The target is an AraC family transcriptional regulator from a Synechococcus strain.

Target sequence, possibly a single domain: MDDLGRTIFSSRSSISQSCREQVGIGPMALLKQIRLQQVHHALRHREKRQLLACDTVQEVANHFGFHSRNHFARDYRNLFGEAPRQTLARSAA

Starting nanobody, numbered sequentially along the chain: QVQLVESGGGLVQAEGSLRLSCLVSGDSISSYSLGWYRQAPGKQREFVARISSRGRTLYADSVRGRFTISKDNSKKTLYLQMGSLQPEDTAVYYCRLEGWKDYWGQGTQVTVSS

The predicted pose of the binder on its target:
């Protein structure tokens, strides 16, 4: 591993450690949590879905960068305590 | 396996019109968003238009009012009606099916001559 590769990886490690110390999770996990919250907001709010031209859980998830149905469904339920379709159904009523 | 095939591209004079088609095989299209993207030489691929599963549309500012996206679920076909074409619209046009996994067509060349 060359000096440049060592420098880049060291910088990423320092950023990850600092984020974990200050926020309690790594920066990639924090980004995923933020994107999940954006999905939840869009599923809750029809006006937001209309602005995004999205109708379904899958369309909203794709819009916010989720491309694995099973991973998204698990992570969403872990964070919000319900399936994405349950969130959507409450807003459609 | 989902496959997308574009057609309808070609050479057209400025102010002319073209209609692009994208035939989807291997799945229905009724549950997905579908879109058109384009890439001019030396540029990044850019968004053109999208249609949601329920038919809501979104357009890039550069094409709003000139292009119309539509679909026919029974024919599994996505369309792009392009009007008032300008040389700046010259690009390879790609259709996209926006599922959990994104699927792309191979592209069709549109060339607008002045």
């Amino acid at each position: 591993m060359d000096d440049l590769g060592r420098t880049i990886f060291s910088s990423r490690s320092s950023i990850s450690q600092s984020c974990r110390e200050q926020v309690g999770i790594g920066p990639m996990a924090l980004l995923k949590q933020i994107r999940l919250q954006q999905v939840h907001h869009a599923l809750r709010h029809r006006e937001k879905r209309q602005l995004l031209a999205c109708d379904t859980v899958q369309e909203v998830a794709n819009h916010f960068g989720f491309h694995s149905r099973n991973h998204f469904a698990r992570d969403y339920r872990n964070l919000f305590g319900e399936a994405p379709r349950q969130t959507l159904a409450r807003s459609a009523a | 396996q989902v496959q997308l095939v574009e057609s309808g591209g070609g050479l057209v004079q400025a102010e002319g019109s073209l209609r692009l088609s994208c035939l989807v095989s291997g799945d229905s299209i009724s549950s997905y968003s579908l879109g058109w993207y384009r890439q001019a030489p030396g540029k990044q691929r850019e968004f053109v238009a999208r249609i949601s599963s329920r038919g809501r549309t979104l357009y890039a500012d550069s094409v709003r009012g000139r292009f119309t996206i539509s679909k026919d679920n029974s024919k599994k076909t996505l369309y792009l009606q392009m009007g008032s074409l300008q040389p700046e619209d010259t690009a390879v046009y790609y259709c996209r099916l926006e599922g959990w996994k994104d699927y792309w067509g191979q592209g069709t060349q549109v060339t607008v001559s002045s």

The structures and binding effects below may be plausible, but all were computed rather than measured.

## Design 1: S53A/R54G/G99A

In the binder's CDR2, Ser53 hydrogen-bonded to target Glu59, and Arg54 lay against target Asp55. In CDR3, Gly99 made backbone hydrogen bonds to target Gln58 and Asn62.

The design outperformed the start in silico and became the parent sequence. Backbone bonds to Glu59, Asp55 and Gln58 survived while the other contacts disappeared, so the contacts do not explain the gain.

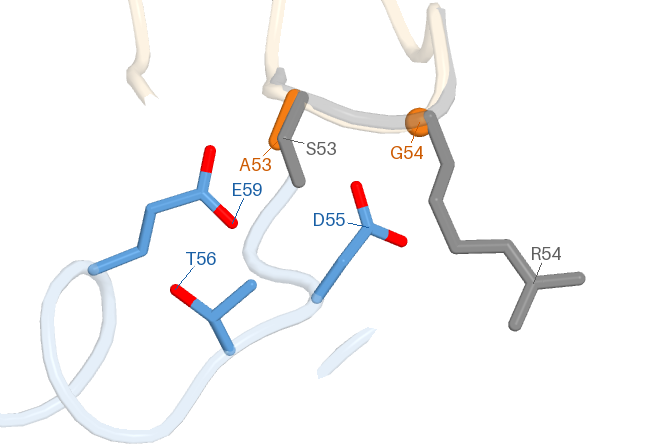
S53A and R54G near target Asp55 and Glu59, with old side chains gray, new ones orange and target residues blue. In every panel, a dashed line is a polar contact in that particular model; a bond that most other predictions lack is treated as absent in the text.

## Design 2: Y32N/R96Q/W100D

Binder Tyr32 grazed target Gln58 and Glu59, and binder Arg96 had no steady partner. Trp100 in CDR3 nestled against target Gln58, Ala61, Phe66, His67, Ser68, Arg69 and Phe72.

These changes were predicted to diminish binding sharply, and no reliable pose emerged. Trading a broad aromatic ring for a small charged group probably sacrificed packing, though the other changes may have contributed.

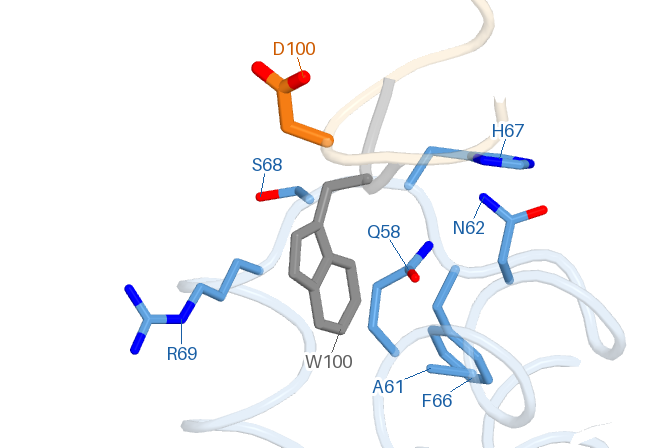
W100D overlaid on the parent's pose, near target Gln58, Phe66 and Arg69.

## Design 3: S52L/W100Y

Binder Ser52 hydrogen-bonded to target Asp55, while Trp100 was the binder's main packing residue.

The pair underperformed badly in silico, with no trustworthy placement. Tyrosine may be too small to replace tryptophan, but leucine also removed a bonding hydroxyl, and the effects cannot be separated.

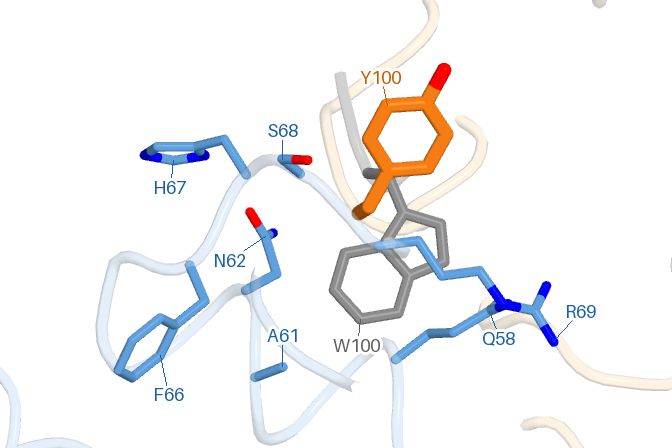
W100Y beside target Ala61, Phe66 and His67.

## Design 4: S33Y/G55N/W100Q

On the binder, Ser33 hydrogen-bonded to target Glu59, Gly55 brushed target Asp55, and Trp100 covered the patch around target Phe66.

A large reduction in affinity was expected, and the binding geometry was uncertain. Tyrosine may have crowded Glu59, while glutamine offers little of tryptophan's nonpolar surface.

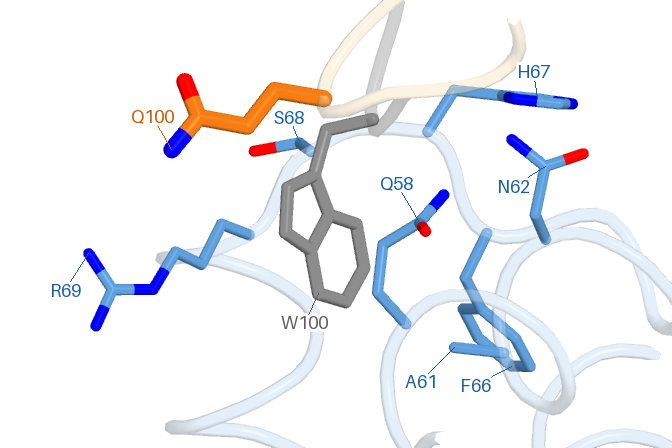
W100Q overlaid on the parent's pose, near target Gln58, Phe66 and His67.

## Design 5: D102L

In the parent sequence, Asp102 of CDR3 had no lasting contact with the target.

This single change was predicted to boost binding and was carried forward. Leu102 found no steady partner either, but binder Trp100 gained a backbone hydrogen bond to target Asn62. The benefit may have been indirect, with a nonpolar residue letting the loop settle better than a charged one.

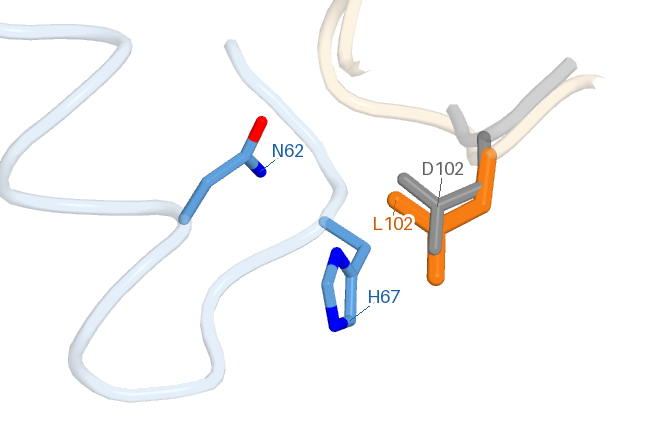
D102L near target Asn62 and His67.

## Design 6: S31F

Ser31 in the binder's CDR1 only skimmed target Thr56 and Gln58.

The design underperformed the parent sequence in silico. Phe31 made just a glancing contact with Gln58, so the ring probably added exposed hydrophobic surface without useful packing.

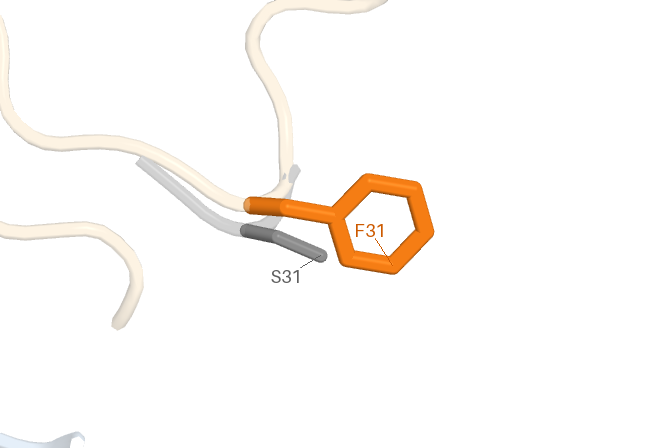
S31F, with no target residue close enough to draw.

## Design 7: S52H/G55R/W100L

Binder Ser52 bonded to target Asp55, with binder Gly55 just touching it. Trp100 supplied the binder's broad packing and backbone bonds to target Asn62 and His67.

Predicted binding diminished greatly, and the complex could not be modelled with confidence. Leucine's hydrophobicity may not substitute for a flat ring, and two bulkier residues may have crowded Asp55.

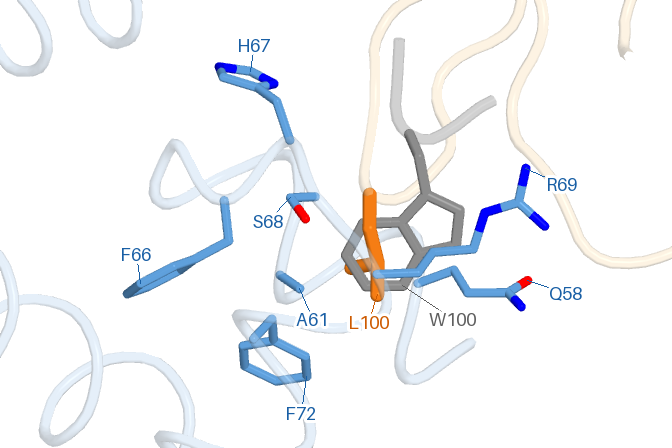
W100L among target Phe66, Arg69 and Phe72.

## Design 8: A53N/L58M/K101H

Binder Ala53 made a backbone bond to target Glu59, binder Leu58 rested on the target's own Ala53, and binder Lys101 grazed target His67.

The combination was expected to reduce affinity severely. With no dependable pose, the cause stayed unclear, but keeping the binder's tryptophan was evidently not sufficient.

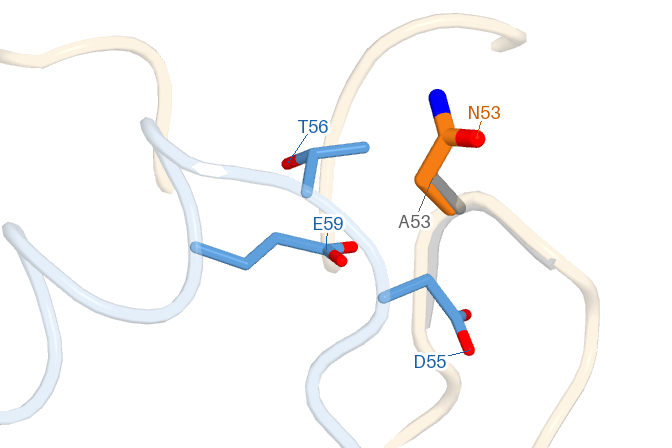
A53N near target Asp55, Thr56 and Glu59.

## Design 9: R50K/G54S

Binder Arg50 hydrogen-bonded to the backbone of target Leu52 and Ala53, and binder Gly54 made a backbone bond to target Asp55.

Together the changes were expected to enhance affinity, and this became the parent sequence. Lys50 kept both bonds and added packing against target Ala53, while Ser54 bonded to Asp55 through its side chain. A slimmer cation and a small hydroxyl plausibly suit this stretch, though neither was tested alone.

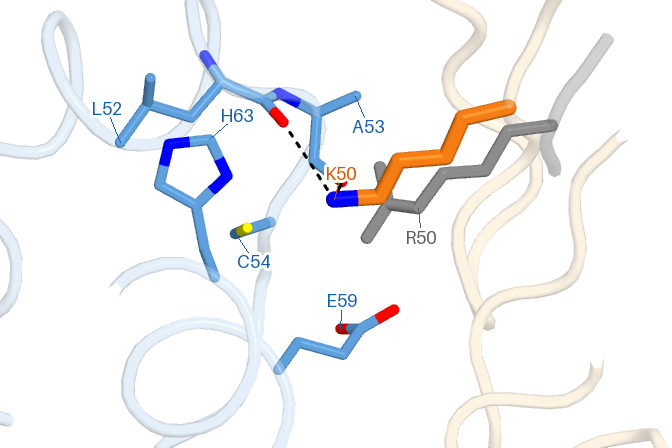
R50K beside target Leu52, Ala53 and Cys54.

## Design 10: R56N/T57F/W100V

Binder Arg56 formed a salt bridge with target Asp55 and leaned on target Gln50 and Ala53. Binder Thr57 brushed that alanine, and Trp100 anchored CDR3.

In silico, the design underperformed by a wide margin. Asn56 kept the packing but lost the salt bridge, Phe57 remained marginal, and Val100 merely grazed target Gln58 and Arg69. Several other hydrogen bonds were lost or rearranged. Losing both the charge pair and the ring probably drove the decline.

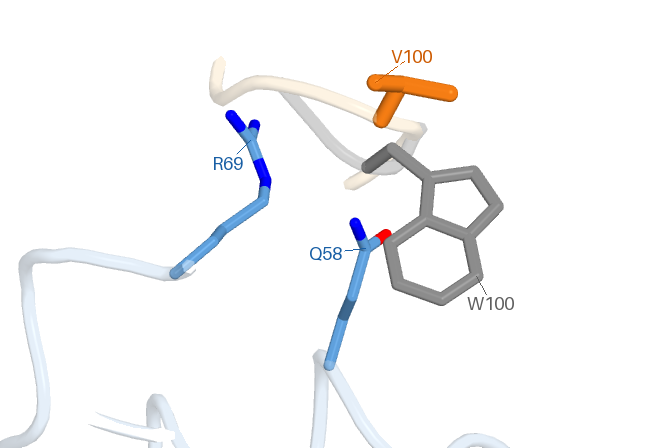
W100V near target Gln58 and Arg69, with the parent overlaid on the new pose.

## Design 11: A53S/L102S

Binder Ala53 had its backbone bond to target Glu59, and binder Leu102 by now rested against target His67.

These changes were predicted to diminish binding. Ser53 added hydrogen bonds to target Asp55 and Glu59, but Ser102 lost the His67 contact. Extra polar bonds, which compete with water, may not have repaid the lost nonpolar packing.

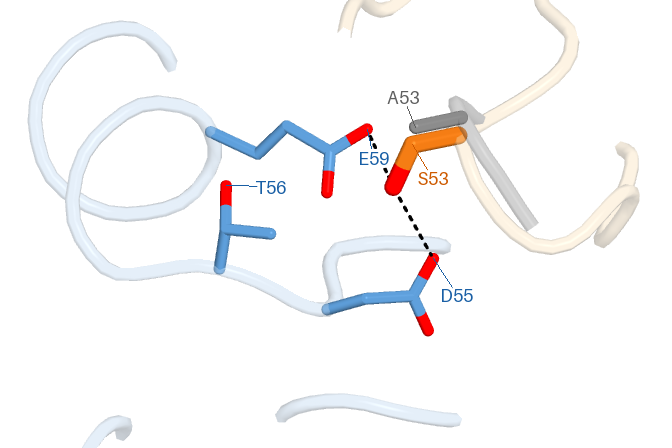
A53S beside target Asp55 and Glu59.

## Design 12: S52R/A53Y/E98H

Binder Ser52 bonded to target Asp55, while binder Ala53 and Glu98 made backbone bonds to target Glu59 and Gln58, respectively.

Expected affinity fell steeply, and no convincing pose was found. Although arginine complements aspartate in charge, two large side chains may not have fitted this CDR2 turn.

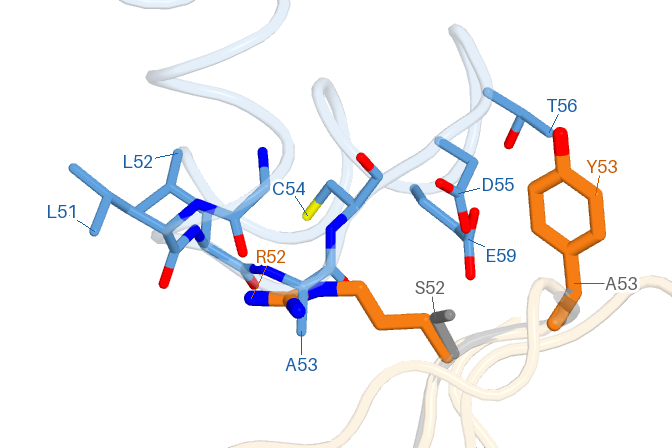
S52R and A53Y overlaid on the parent's pose, near target Ala53, Asp55 and Glu59.

## Design 13: E98S/W100Y

In the binder's CDR3, Glu98 held target Gln58 through a backbone bond, and Trp100 spanned the patch around target Phe66.

This design underperformed heavily in silico and could not be placed reliably. Serine can in principle keep a backbone bond, so suspicion falls on the smaller ring, although glutamate's charge may also matter.

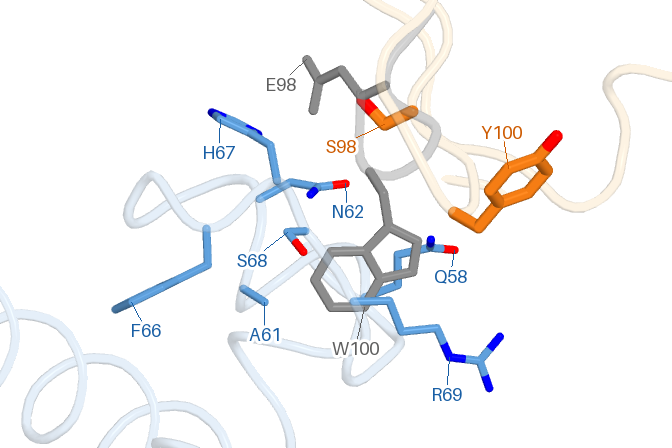
W100Y and E98S near target Gln58, Asn62 and Phe66.

## Design 14: K50R/A53S/S54R

Binder Lys50 engaged target Leu52 and Ala53, while binder Ala53 and Ser54 bonded to target Glu59 and Asp55, respectively. All three reverted to their starting residues.

Predicted binding was essentially unchanged, and the parent sequence stayed. Arg50 kept its bonds but lost packing, Ser53 added a bond to Glu59, and Arg54 met Asp55 through packing and a backbone bond. This design differed from the start only by G99A/D102L, suggesting that pair supplied much of the progress.

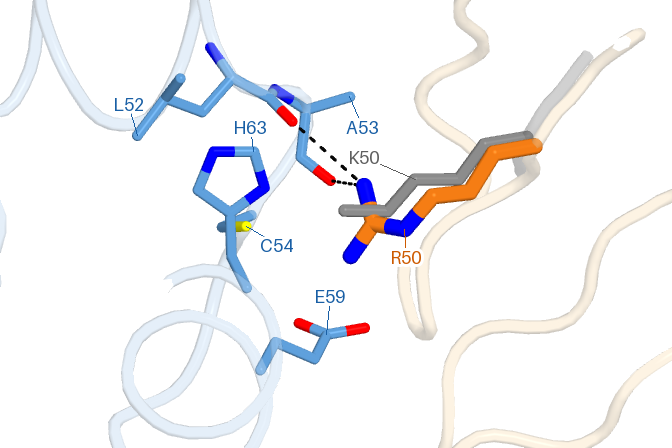
K50R near target Leu52, Ala53 and Glu59.

## Design 15: Y32E/S33T/L102T

On the binder, Tyr32 skimmed target Gln58 and Glu59, Ser33 bonded to that glutamate, and Leu102 lay against target His67.

The changes were expected to reduce affinity substantially. Glu32 gained a bond to Gln58 and Thr33 kept the one to Glu59, but Thr102 scarcely reached His67, and binder Lys50 lost its bond to target Ala53. Weaker packing and a new negative charge near Glu59 are plausible causes.

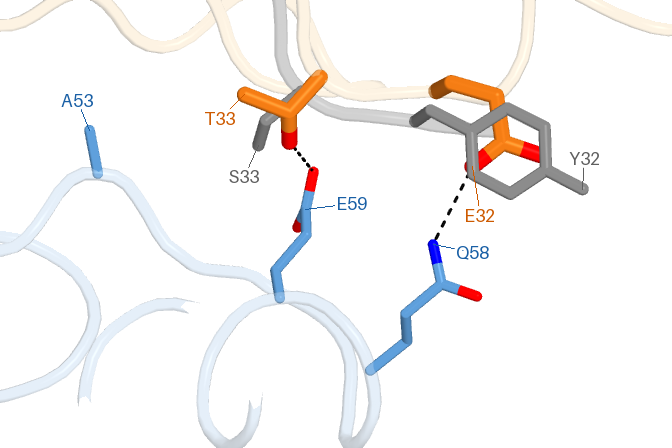
S33T and Y32E near target Ala53, Gln58 and Glu59.

## Design 16: K50R/K101Y

Binder Lys50 bonded to target Leu52 and Ala53 and packed against the latter. Binder Lys101 lightly touched target His67.

The pair underperformed in silico. Arg50 kept the bonds, binder Leu58 took over the packing, and Tyr101 remained peripheral. Arginine was tolerated in design 14, so K101Y may be responsible, though the contacts do not show why.

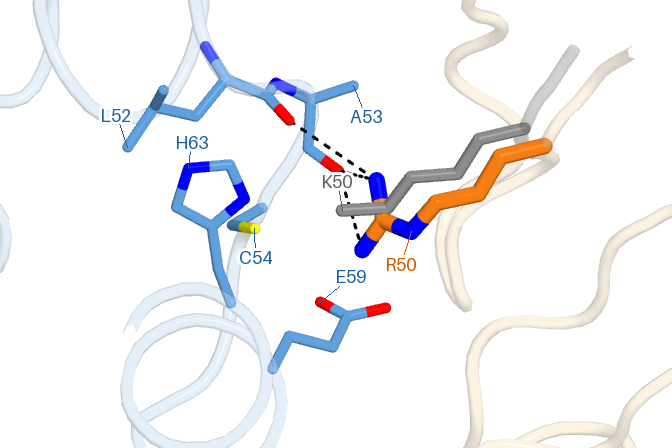
K50R beside target Leu52, Ala53 and His63.

## Design 17: K50R/R56N/E98S

On the binder, Lys50 held the backbone of target Leu52 and Ala53, Arg56 paired with target Asp55, and Glu98 bonded to target Gln58.

Binding was predicted to diminish markedly. Arg50 bonded only to Leu52, and Asn56 traded the salt bridge for a hydrogen bond and lost its packing against target Gln50. Ser98 kept its backbone bond, but binder Ser33 lost its bond to target Glu59. As in design 10, the missing charge pair is a likely contributor.

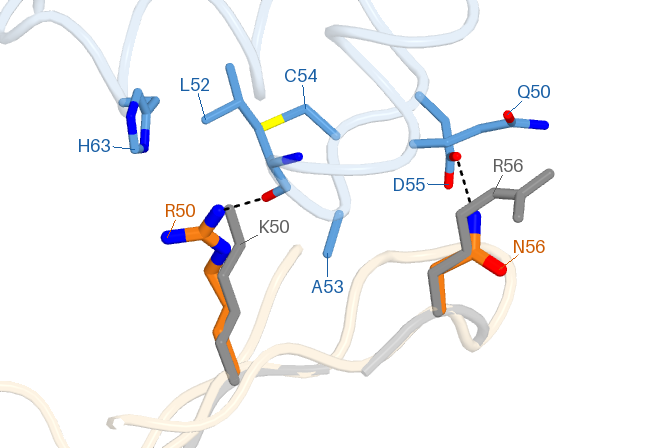
K50R and R56N near target Gln50, Leu52, Ala53 and Asp55.

## What the predictions favor

The best sequence was design 9, carrying R50K/S53A/R54S/G99A/D102L relative to the start. It far outperformed the start in silico, with a moderately confident interface.

Final sequence: QVQLVESGGGLVQAEGSLRLSCLVSGDSISSYSLGWYRQAPGKQREFVAKISASGRTLYADSVRGRFTISKDNSKKTLYLQMGSLQPEDTAVYYCRLEAWKLYWGQGTQVTVSS

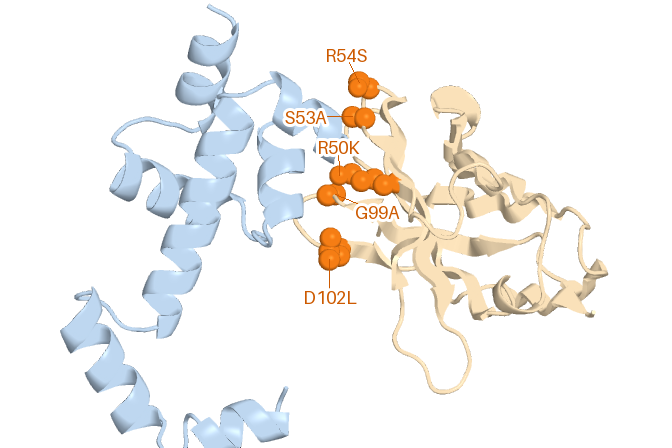
The final complex, with the target pale blue, the binder pale orange and side chains that differ from the start as orange spheres.

In the binder's CDR3, the predictions favor tryptophan at 100, spread across the target patch around Phe66. Every design replacing it fared far worse, though each also carried other changes. They also favor leucine at 102, beside target His67, over the polar residues tried, with alanine at 99 a possible helper.

The rest of the binder's interface is largely polar. It favors small hydroxyls at 33 and 52 for target Glu59 and Asp55, arginine at 56 for the salt bridge, and lysine or arginine at 50 for the target backbone. Binder position 53 appears to suit alanine or serine, while 54 is more permissive. The predictions argue against bulk at binder positions 31, 52 and 53, and against giving up packing or the salt bridge for extra hydrogen bonds.